Mutating a nanobody against a plant cystatin domain-containing protein

The starting design was a 117-residue nanobody (VHH) that sat across strands, loops and helices of its target, a cystatin domain-containing protein from a flowering plant.

Target sequence: MAFSASFSRSFSLLVIFSFLSLRFSSALRPGGRSAIPNVKSNTEVQDLGKFCVEKYNQVHDSRLVFSEVVQGERQVVSGMKYYLLIEAKDGDVLKKFDAVVVVQAWRHSKQMLSFSPSTD

Starting design: QVQLQESGGGLVQPGGSLRLSCAASGSVFSTSFVGWYRQAPGKQREPVAISATGVILYYAEPVKGRFTISRDNAQNKVYLQMNSLKPEDTAVYYCWLYNYDTFRSSWGQGTQVTVSS

Structure prediction before any mutation:
């Protein structure tokens, strides 16, 4: 009874503290980078990735074809700064790119800061 | 679904002050931009002040130095302290919440602010 209950309570408290600490850290780390949830099914994030590829094509006279954003992070700064890993086709070859884009939702503005091939 | 309820609007003389309040229900402010828009008669709705947890993101130029946005995250409330009010501040003021996890906006019903003699 005490042995089994003590072990279970200790493990449960450790998990609760870890979970609570993790959630508290995530929720209270303003300005930090955090993962974007459900990137592949998030149509707004996918549209943002498409914007980045289209903007790159326009500036560099390129013909990349957007495929998907595979993962990303975000950071609250003067808006929301997104760090996206984008897959796009260059001809028939699927390639990965790192993009950084700032969005101010209240102004409907998007500004791509960088777009470059991702290195292994 | 987030529900927003504004209060604190009214009639005030030029140079006066008002404090608008917005209470959110069913929401977590920590994943949202929260702030205020206004719509004057015959004009488009425009952003006034926008905040995120621990940071102020935006003030419209005409209100800088006169309006202050603040948050009470524990009570899910956002405030707009409006000082040195001018007739051109007359508008319906709307609370706005944007959940940047779901990319969805929510709006309050609005509260009238009238600045006149």
């Amino acid at each position: 009874m005490a042995f089994s209950a003590s072990f279970s309570r200790s493990f449960s408290l450790l998990v609760i503290f870890s979970f609570l600490s993790l959630r508290f850290s995530s929720a209270l780390r303003p300005g930090g980078r955090s993962a974007i949830p459900n990137v592949k099914s998030n149509t707004e994030v996918q549209d943002l990735g498409k914007f980045c590829v289209e903007k790159y094509n326009q500036v560099h006279d390129s013909r990349l074809v957007f495929s998907e954003v595979v993962q990303g992070e975000r950071q609250v700064v003067s808006g929301m700064k997104y760090y996206l890993l984008i897959e796009a086709k260059d001809g028939d070859v699927l390639k990965k790119f790192d993009a950084v884009v700032v969005v101010q939702a209240w102004r409907h503005s998007k500004q791509m800061l960088s777009f470059s091939p991702s290195t292994d | 679904q987030v529900q927003l309820q504004e209060s604190g609007g009214g009639l005030v003389q030029p140079g006066g002050s008002l404090r608008l309040s917005c209470a959110a229900s069913g929401s977590v402010f920590s994943t949202s931009f929260v702030g205020w828009y206004r719509q004057a008669p015959g004009k488009q709705r425009e952003p006034v002040a926008i905040s995120a947890t621990g940071v102020i993101l935006y003030y419209a130029e005409p209100v800088k130095g006169r309006f202050t946005i603040s948050r009470d995250n524990a009570q899910n409330k956002v405030y707009l302290q409006m000082n040195s009010l001018k007739p051109e501040d007359t508008a319906v003021y709307y609370c706005w919440l944007y959940n940047y996890d779901t990319f969805r906006s929510s709006w309050g019903q609005g509260t009238q602010v009238t600045v006149s003699s």

All structures and binding outcomes here were computed, not measured. Numbering runs sequentially along each chain, not by an antibody scheme, and residues are the binder's unless labelled as the target's.

F33, P47, I50, L57, Y58 and W96 surrounded target W106, whose backbone hydrogen-bonded to Y37. F33 and Y100 also lay against target V76 and M80. In CDR3, D101 formed a salt bridge with target R74, while F103 rested on target N42, E44, V45 and Y82. Each round mutated the baseline, the best design up to that point.

1. Predicted binding by the L57Y/Y58F variant trailed that of the baseline. In CDR2, Y57 kept leucine's contacts with target S78 and W106, reached target V76 and V77, and hydrogen-bonded to the latter's backbone. F58 still met target W106, but Y100 stopped packing against target R74. The added contacts did not translate into a gain, and the pair was dropped.

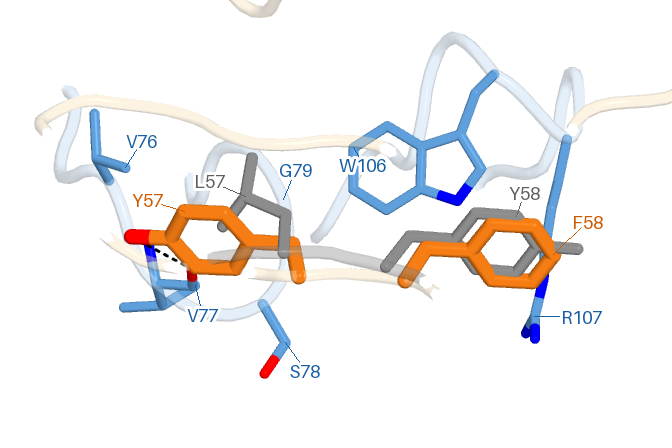
L57Y/Y58F near target V76, V77, S78 and W106, with old side chains gray, new ones orange and target residues blue. Only one of the repeated predictions is pictured each time, with dashes for its possible hydrogen bonds; the description keeps to bonds found in a majority of the models.

2. For G54E, the computed verdict on binding was neutral. Neither glycine nor glutamate at this CDR2 position made lasting contact with the target, which probably explains why the added charge mattered little. The baseline was unchanged.

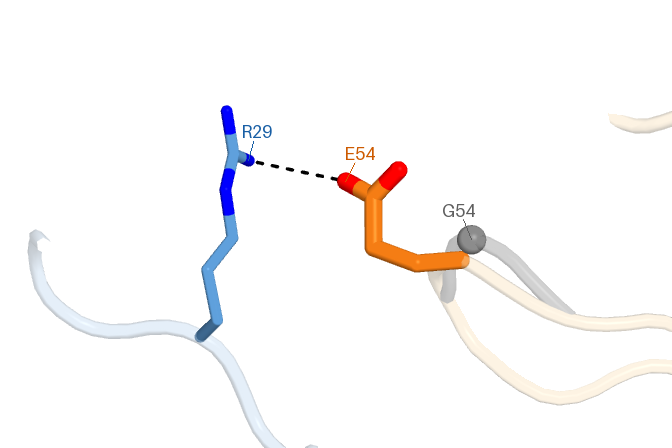
G54E and target R29, with the old binder laid onto the new pose.

3. The modelled effect of T53S/F103T on binding was detrimental. S53 lost a faint CDR2 contact with target P30, and of the phenylalanine's partners T103 kept only target E44. Y98 gained a hydrogen bond to that glutamate, while F33 left target V76. The two mutations' effects could not be separated, and neither was kept.

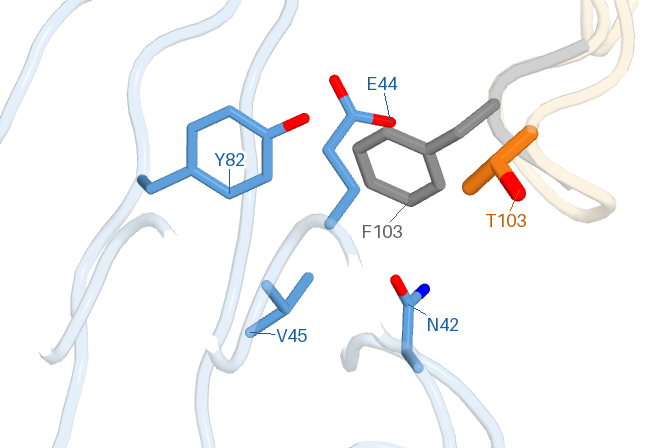
F103T beside target N42, E44, V45 and Y82.

4. The Y100S/F103M variant was predicted to bind less well than the baseline. M103 preserved most of the phenylalanine's contacts, but S100 only grazed the target, giving up a backbone hydrogen bond to target R74 and packing against target R74, V76 and M80. F33 and L57 also lost contacts. New interactions of D101 with target P37 and N42 apparently did not compensate, and the baseline stood.

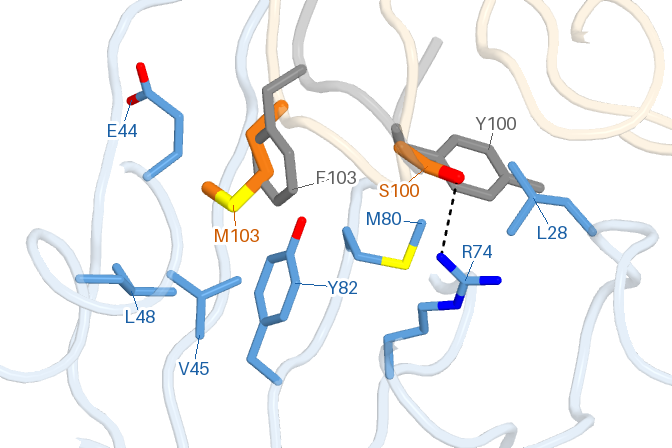
Y100S/F103M among target E44, V45, R74, M80 and Y82.

5. For A52L/L57M, the predicted verdict was unfavorable. In CDR2, L52 pressed against target V76, which alanine had only brushed, and M57 added target V77. However, F33 and Y100 both lost target V76, and Y37 lost its hydrogen bond to target W106. The local gains may have come at their neighbors' expense, and the pair was set aside.

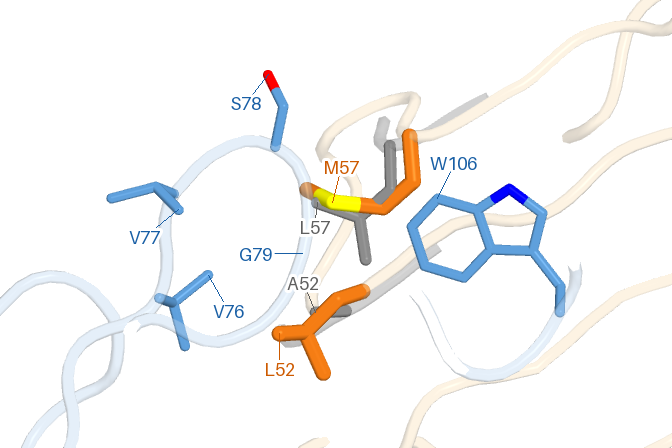
A52L/L57M near target V76, V77, S78 and W106.

6. The computed effect of S30A/Y100K on binding was detrimental. Position 30 in CDR1 had no stable contact before or after. K100 kept the backbone hydrogen bond to target R74 but packed only against target M80. Placing lysine near arginine may have added charge repulsion, although the mutation was not tested alone. Neither change was retained.

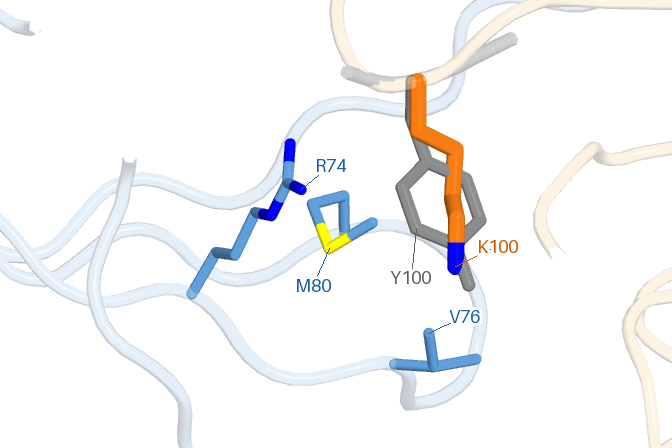
Y100K beside target R74, V76 and M80.

7. Predicted binding by the F33K/Y58F variant fell far below that of the baseline. No reliable pose emerged, and the pair was rejected. F33 in CDR1 had lain among target V76, G79, M80 and W106, a largely nonpolar patch likely to suit lysine poorly. Y58F, beside target W106, removed only a hydroxyl, but its share in the loss was unknown.

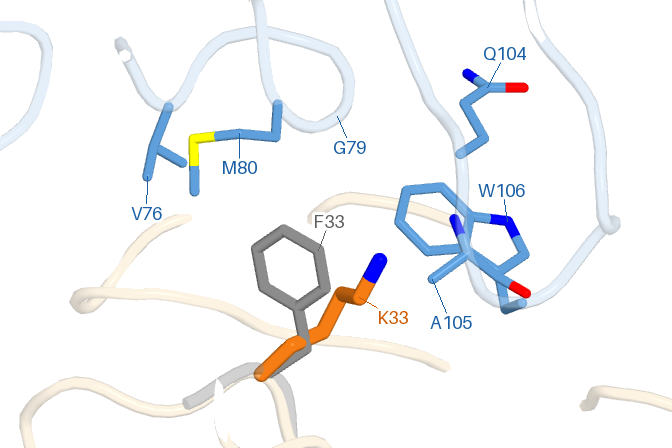
F33K laid onto the earlier design's pose, near target V76, G79, M80 and W106.

8. For I50E/Y100E, the modelled verdict was strongly unfavorable. The variant could not be placed with confidence and was discarded. I50 had touched target W106, and Y100 target R74, V76 and M80. Burying carboxylates against nonpolar groups costs them their hydration, which plausibly outweighed any attraction to the arginine.

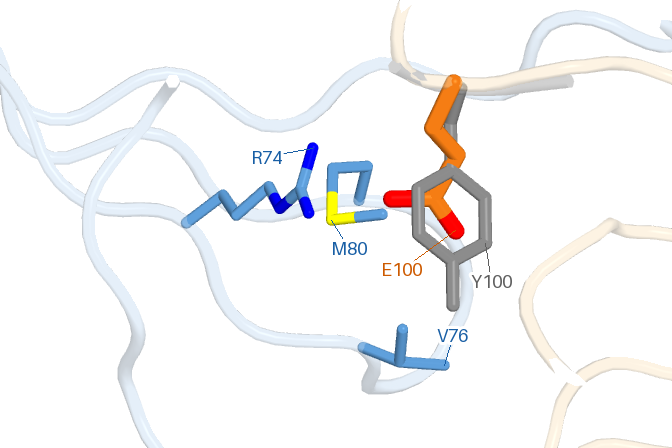
Y100E laid onto the earlier design's pose, near target R74, V76 and M80.

9. The predicted effect of F33E on binding was severely detrimental. This mutation alone left the binder without a dependable pose, so F33 stayed. The surface around target M80 and W106 seemed to need a large nonpolar partner, a reading that also fitted the lysine variant in round 7.

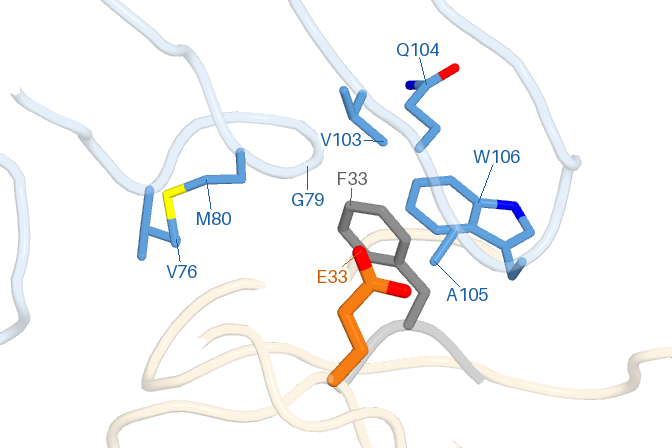
F33E among target V76, G79, M80, A105 and W106.

10. Predicted binding by the A52L/F103G variant surpassed that of the baseline. L52 packed against target V76 and M80, while G103 barely reached target E44. V55 gained target V76 as F33 and Y100 released it, F33 met target A105, and D101 hydrogen-bonded to target N42. Glycine may have let CDR3 settle in a way that threonine and methionine had not, but the gain belonged to the pair, which became the baseline.

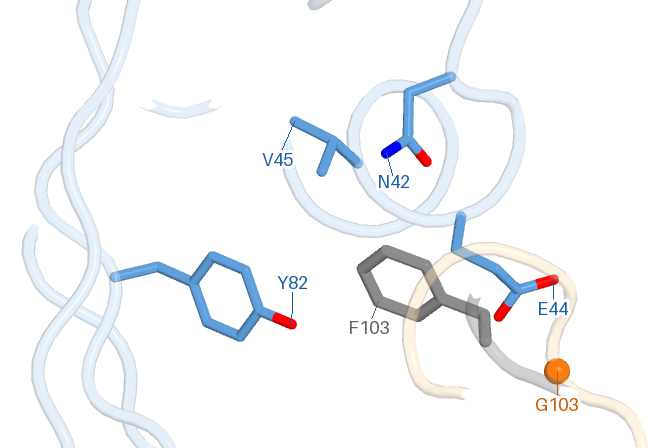
F103G beside target N42, E44, V45 and Y82.

11. For Y100G, the computed verdict was favorable. Tyrosine had rested on target R74 and M80, whereas glycine only skimmed the surface. In exchange, T31 met target R74, F33 met target G79, and Y98 hydrogen-bonded to target E44. Removing the ring perhaps let its neighbors approach more closely. Serine, lysine and glutamate had been tried here only in pairs and on the original baseline. G100 was carried forward.

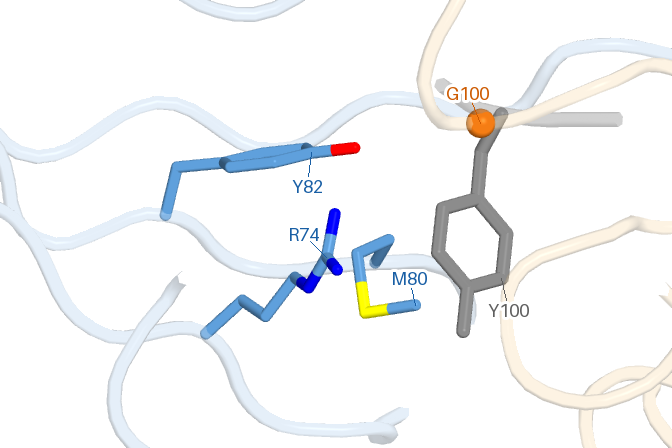
Y100G beside target R74, M80 and Y82.

12. The modelled effect of L52A on binding was severely detrimental. Restoring alanine removed the branched side chain that had covered target V76 and M80, and no credible pose remained. This single reversion showed that the baseline depended on L52, probably for its hydrophobic reach, and leucine was retained.

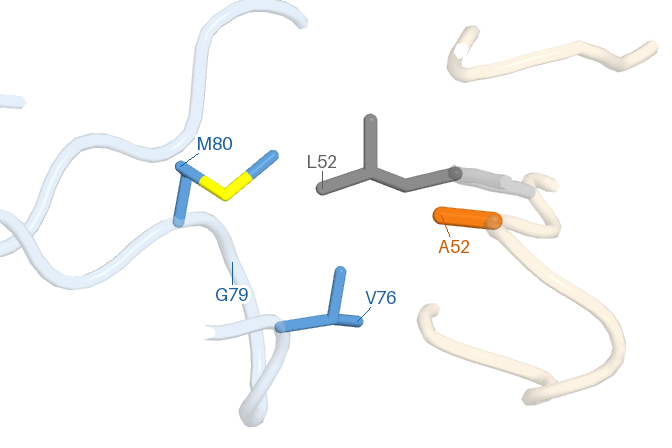
L52A beside target V76, G79 and M80.

13. The F33L/L57F variant was predicted to bind far less well than the baseline. F33 had contacted target G79, M80, V103, A105 and W106, and L57 target S78 and W106. Both replacements were hydrophobic, yet the variant had no trustworthy pose, suggesting that shape mattered at one or both sites. The pair was dropped.

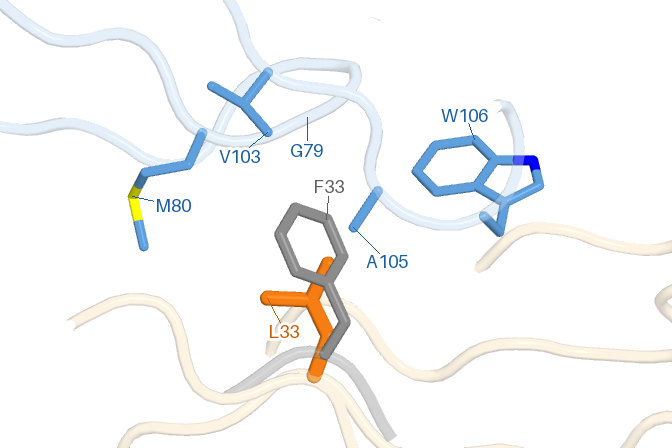
F33L laid onto the earlier design's pose, near target M80, V103, A105 and W106.

14. For T31A/G54E, the predicted verdict was favorable. In CDR1, A31 only brushed target R74, against which threonine had packed, and position 54 again had no persistent partner. The contacts did not explain the gain, and G54E had been neutral only on an earlier baseline, so neither mutation could take sole credit. Both were carried forward.

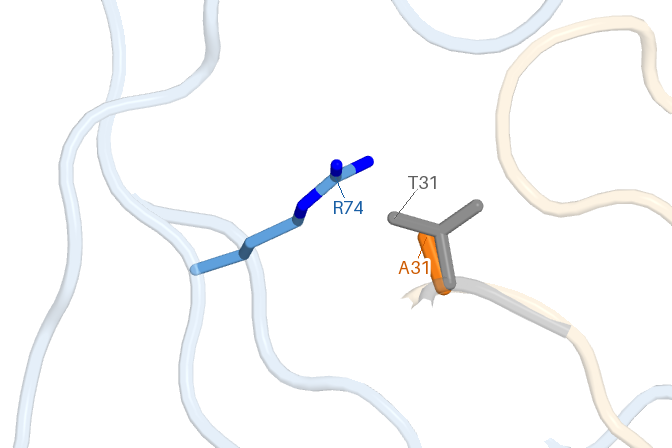
T31A beside target R74.

15. The computed effect of I50V/L52W on binding was severely detrimental. Valine shortened a side chain that had met target W106, while tryptophan may have been too bulky for leucine's place against target V76 and M80. Without a reliable pose, neither explanation could be checked. The baseline stood.

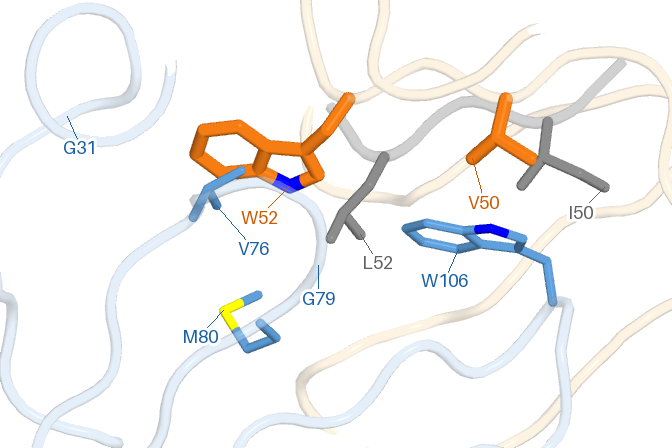
I50V/L52W near target V76, G79, M80 and W106.

16. Predicted binding by the V55A/D101S variant trailed that of the baseline by a wide margin. V55 had lain against target V76. D101 had supplied the salt bridge to target R74, a hydrogen bond to target N42, and main-chain hydrogen bonds with target T43 and E44. Losing the charge, the nonpolar contact or both probably explained why no convincing pose formed. Neither mutation was kept.

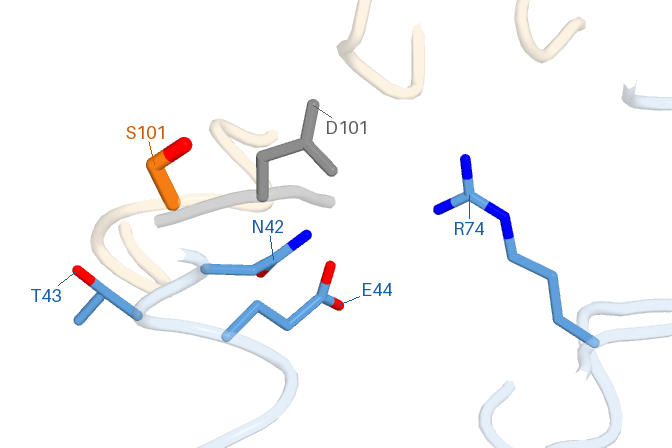
D101S beside target N42, T43, E44 and R74.

The best design overall came from round 14 and carried T31A/A52L/G54E/Y100G/F103G. It was predicted to bind far better than the starting design, with a confidently modelled interface.

Final design: QVQLQESGGGLVQPGGSLRLSCAASGSVFSASFVGWYRQAPGKQREPVAISLTEVILYYAEPVKGRFTISRDNAQNKVYLQMNSLKPEDTAVYYCWLYNGDTGRSSWGQGTQVTVSS

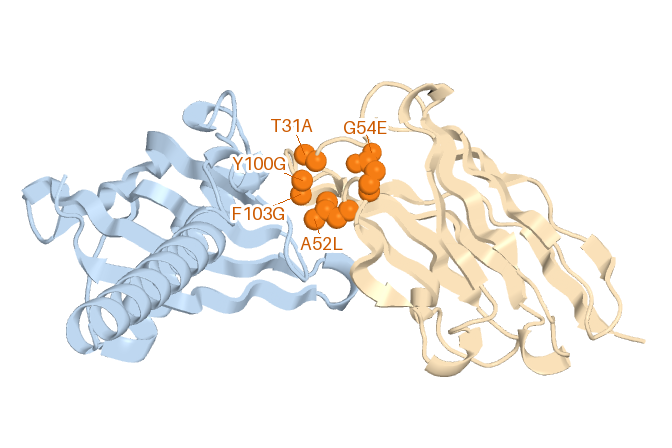
The whole final complex, with the target pale blue, the binder pale orange and side chains that differ from the start as orange spheres.

Against this target, the predictions favor a nonpolar and aromatic enclosure for target W106, built from F33, P47, I50, L57, Y58 and W96. They favor aliphatic side chains nearby, with L52 on target V76 and M80 and V55 on target V76. At the polar edge, the preferred design has an acidic D101 linking target R74 to target residues 42–44, and Y98 hydrogen-bonding to target E44. With L52 present, glycine is favored over the original aromatics at positions 100 and 103.

The predictions disfavor charge at position 33 and a return to alanine at 52. Paired mutations also argue, less directly, against leucine at 33, altering I50 or L57, tryptophan at 52, and trimming V55 and D101 together.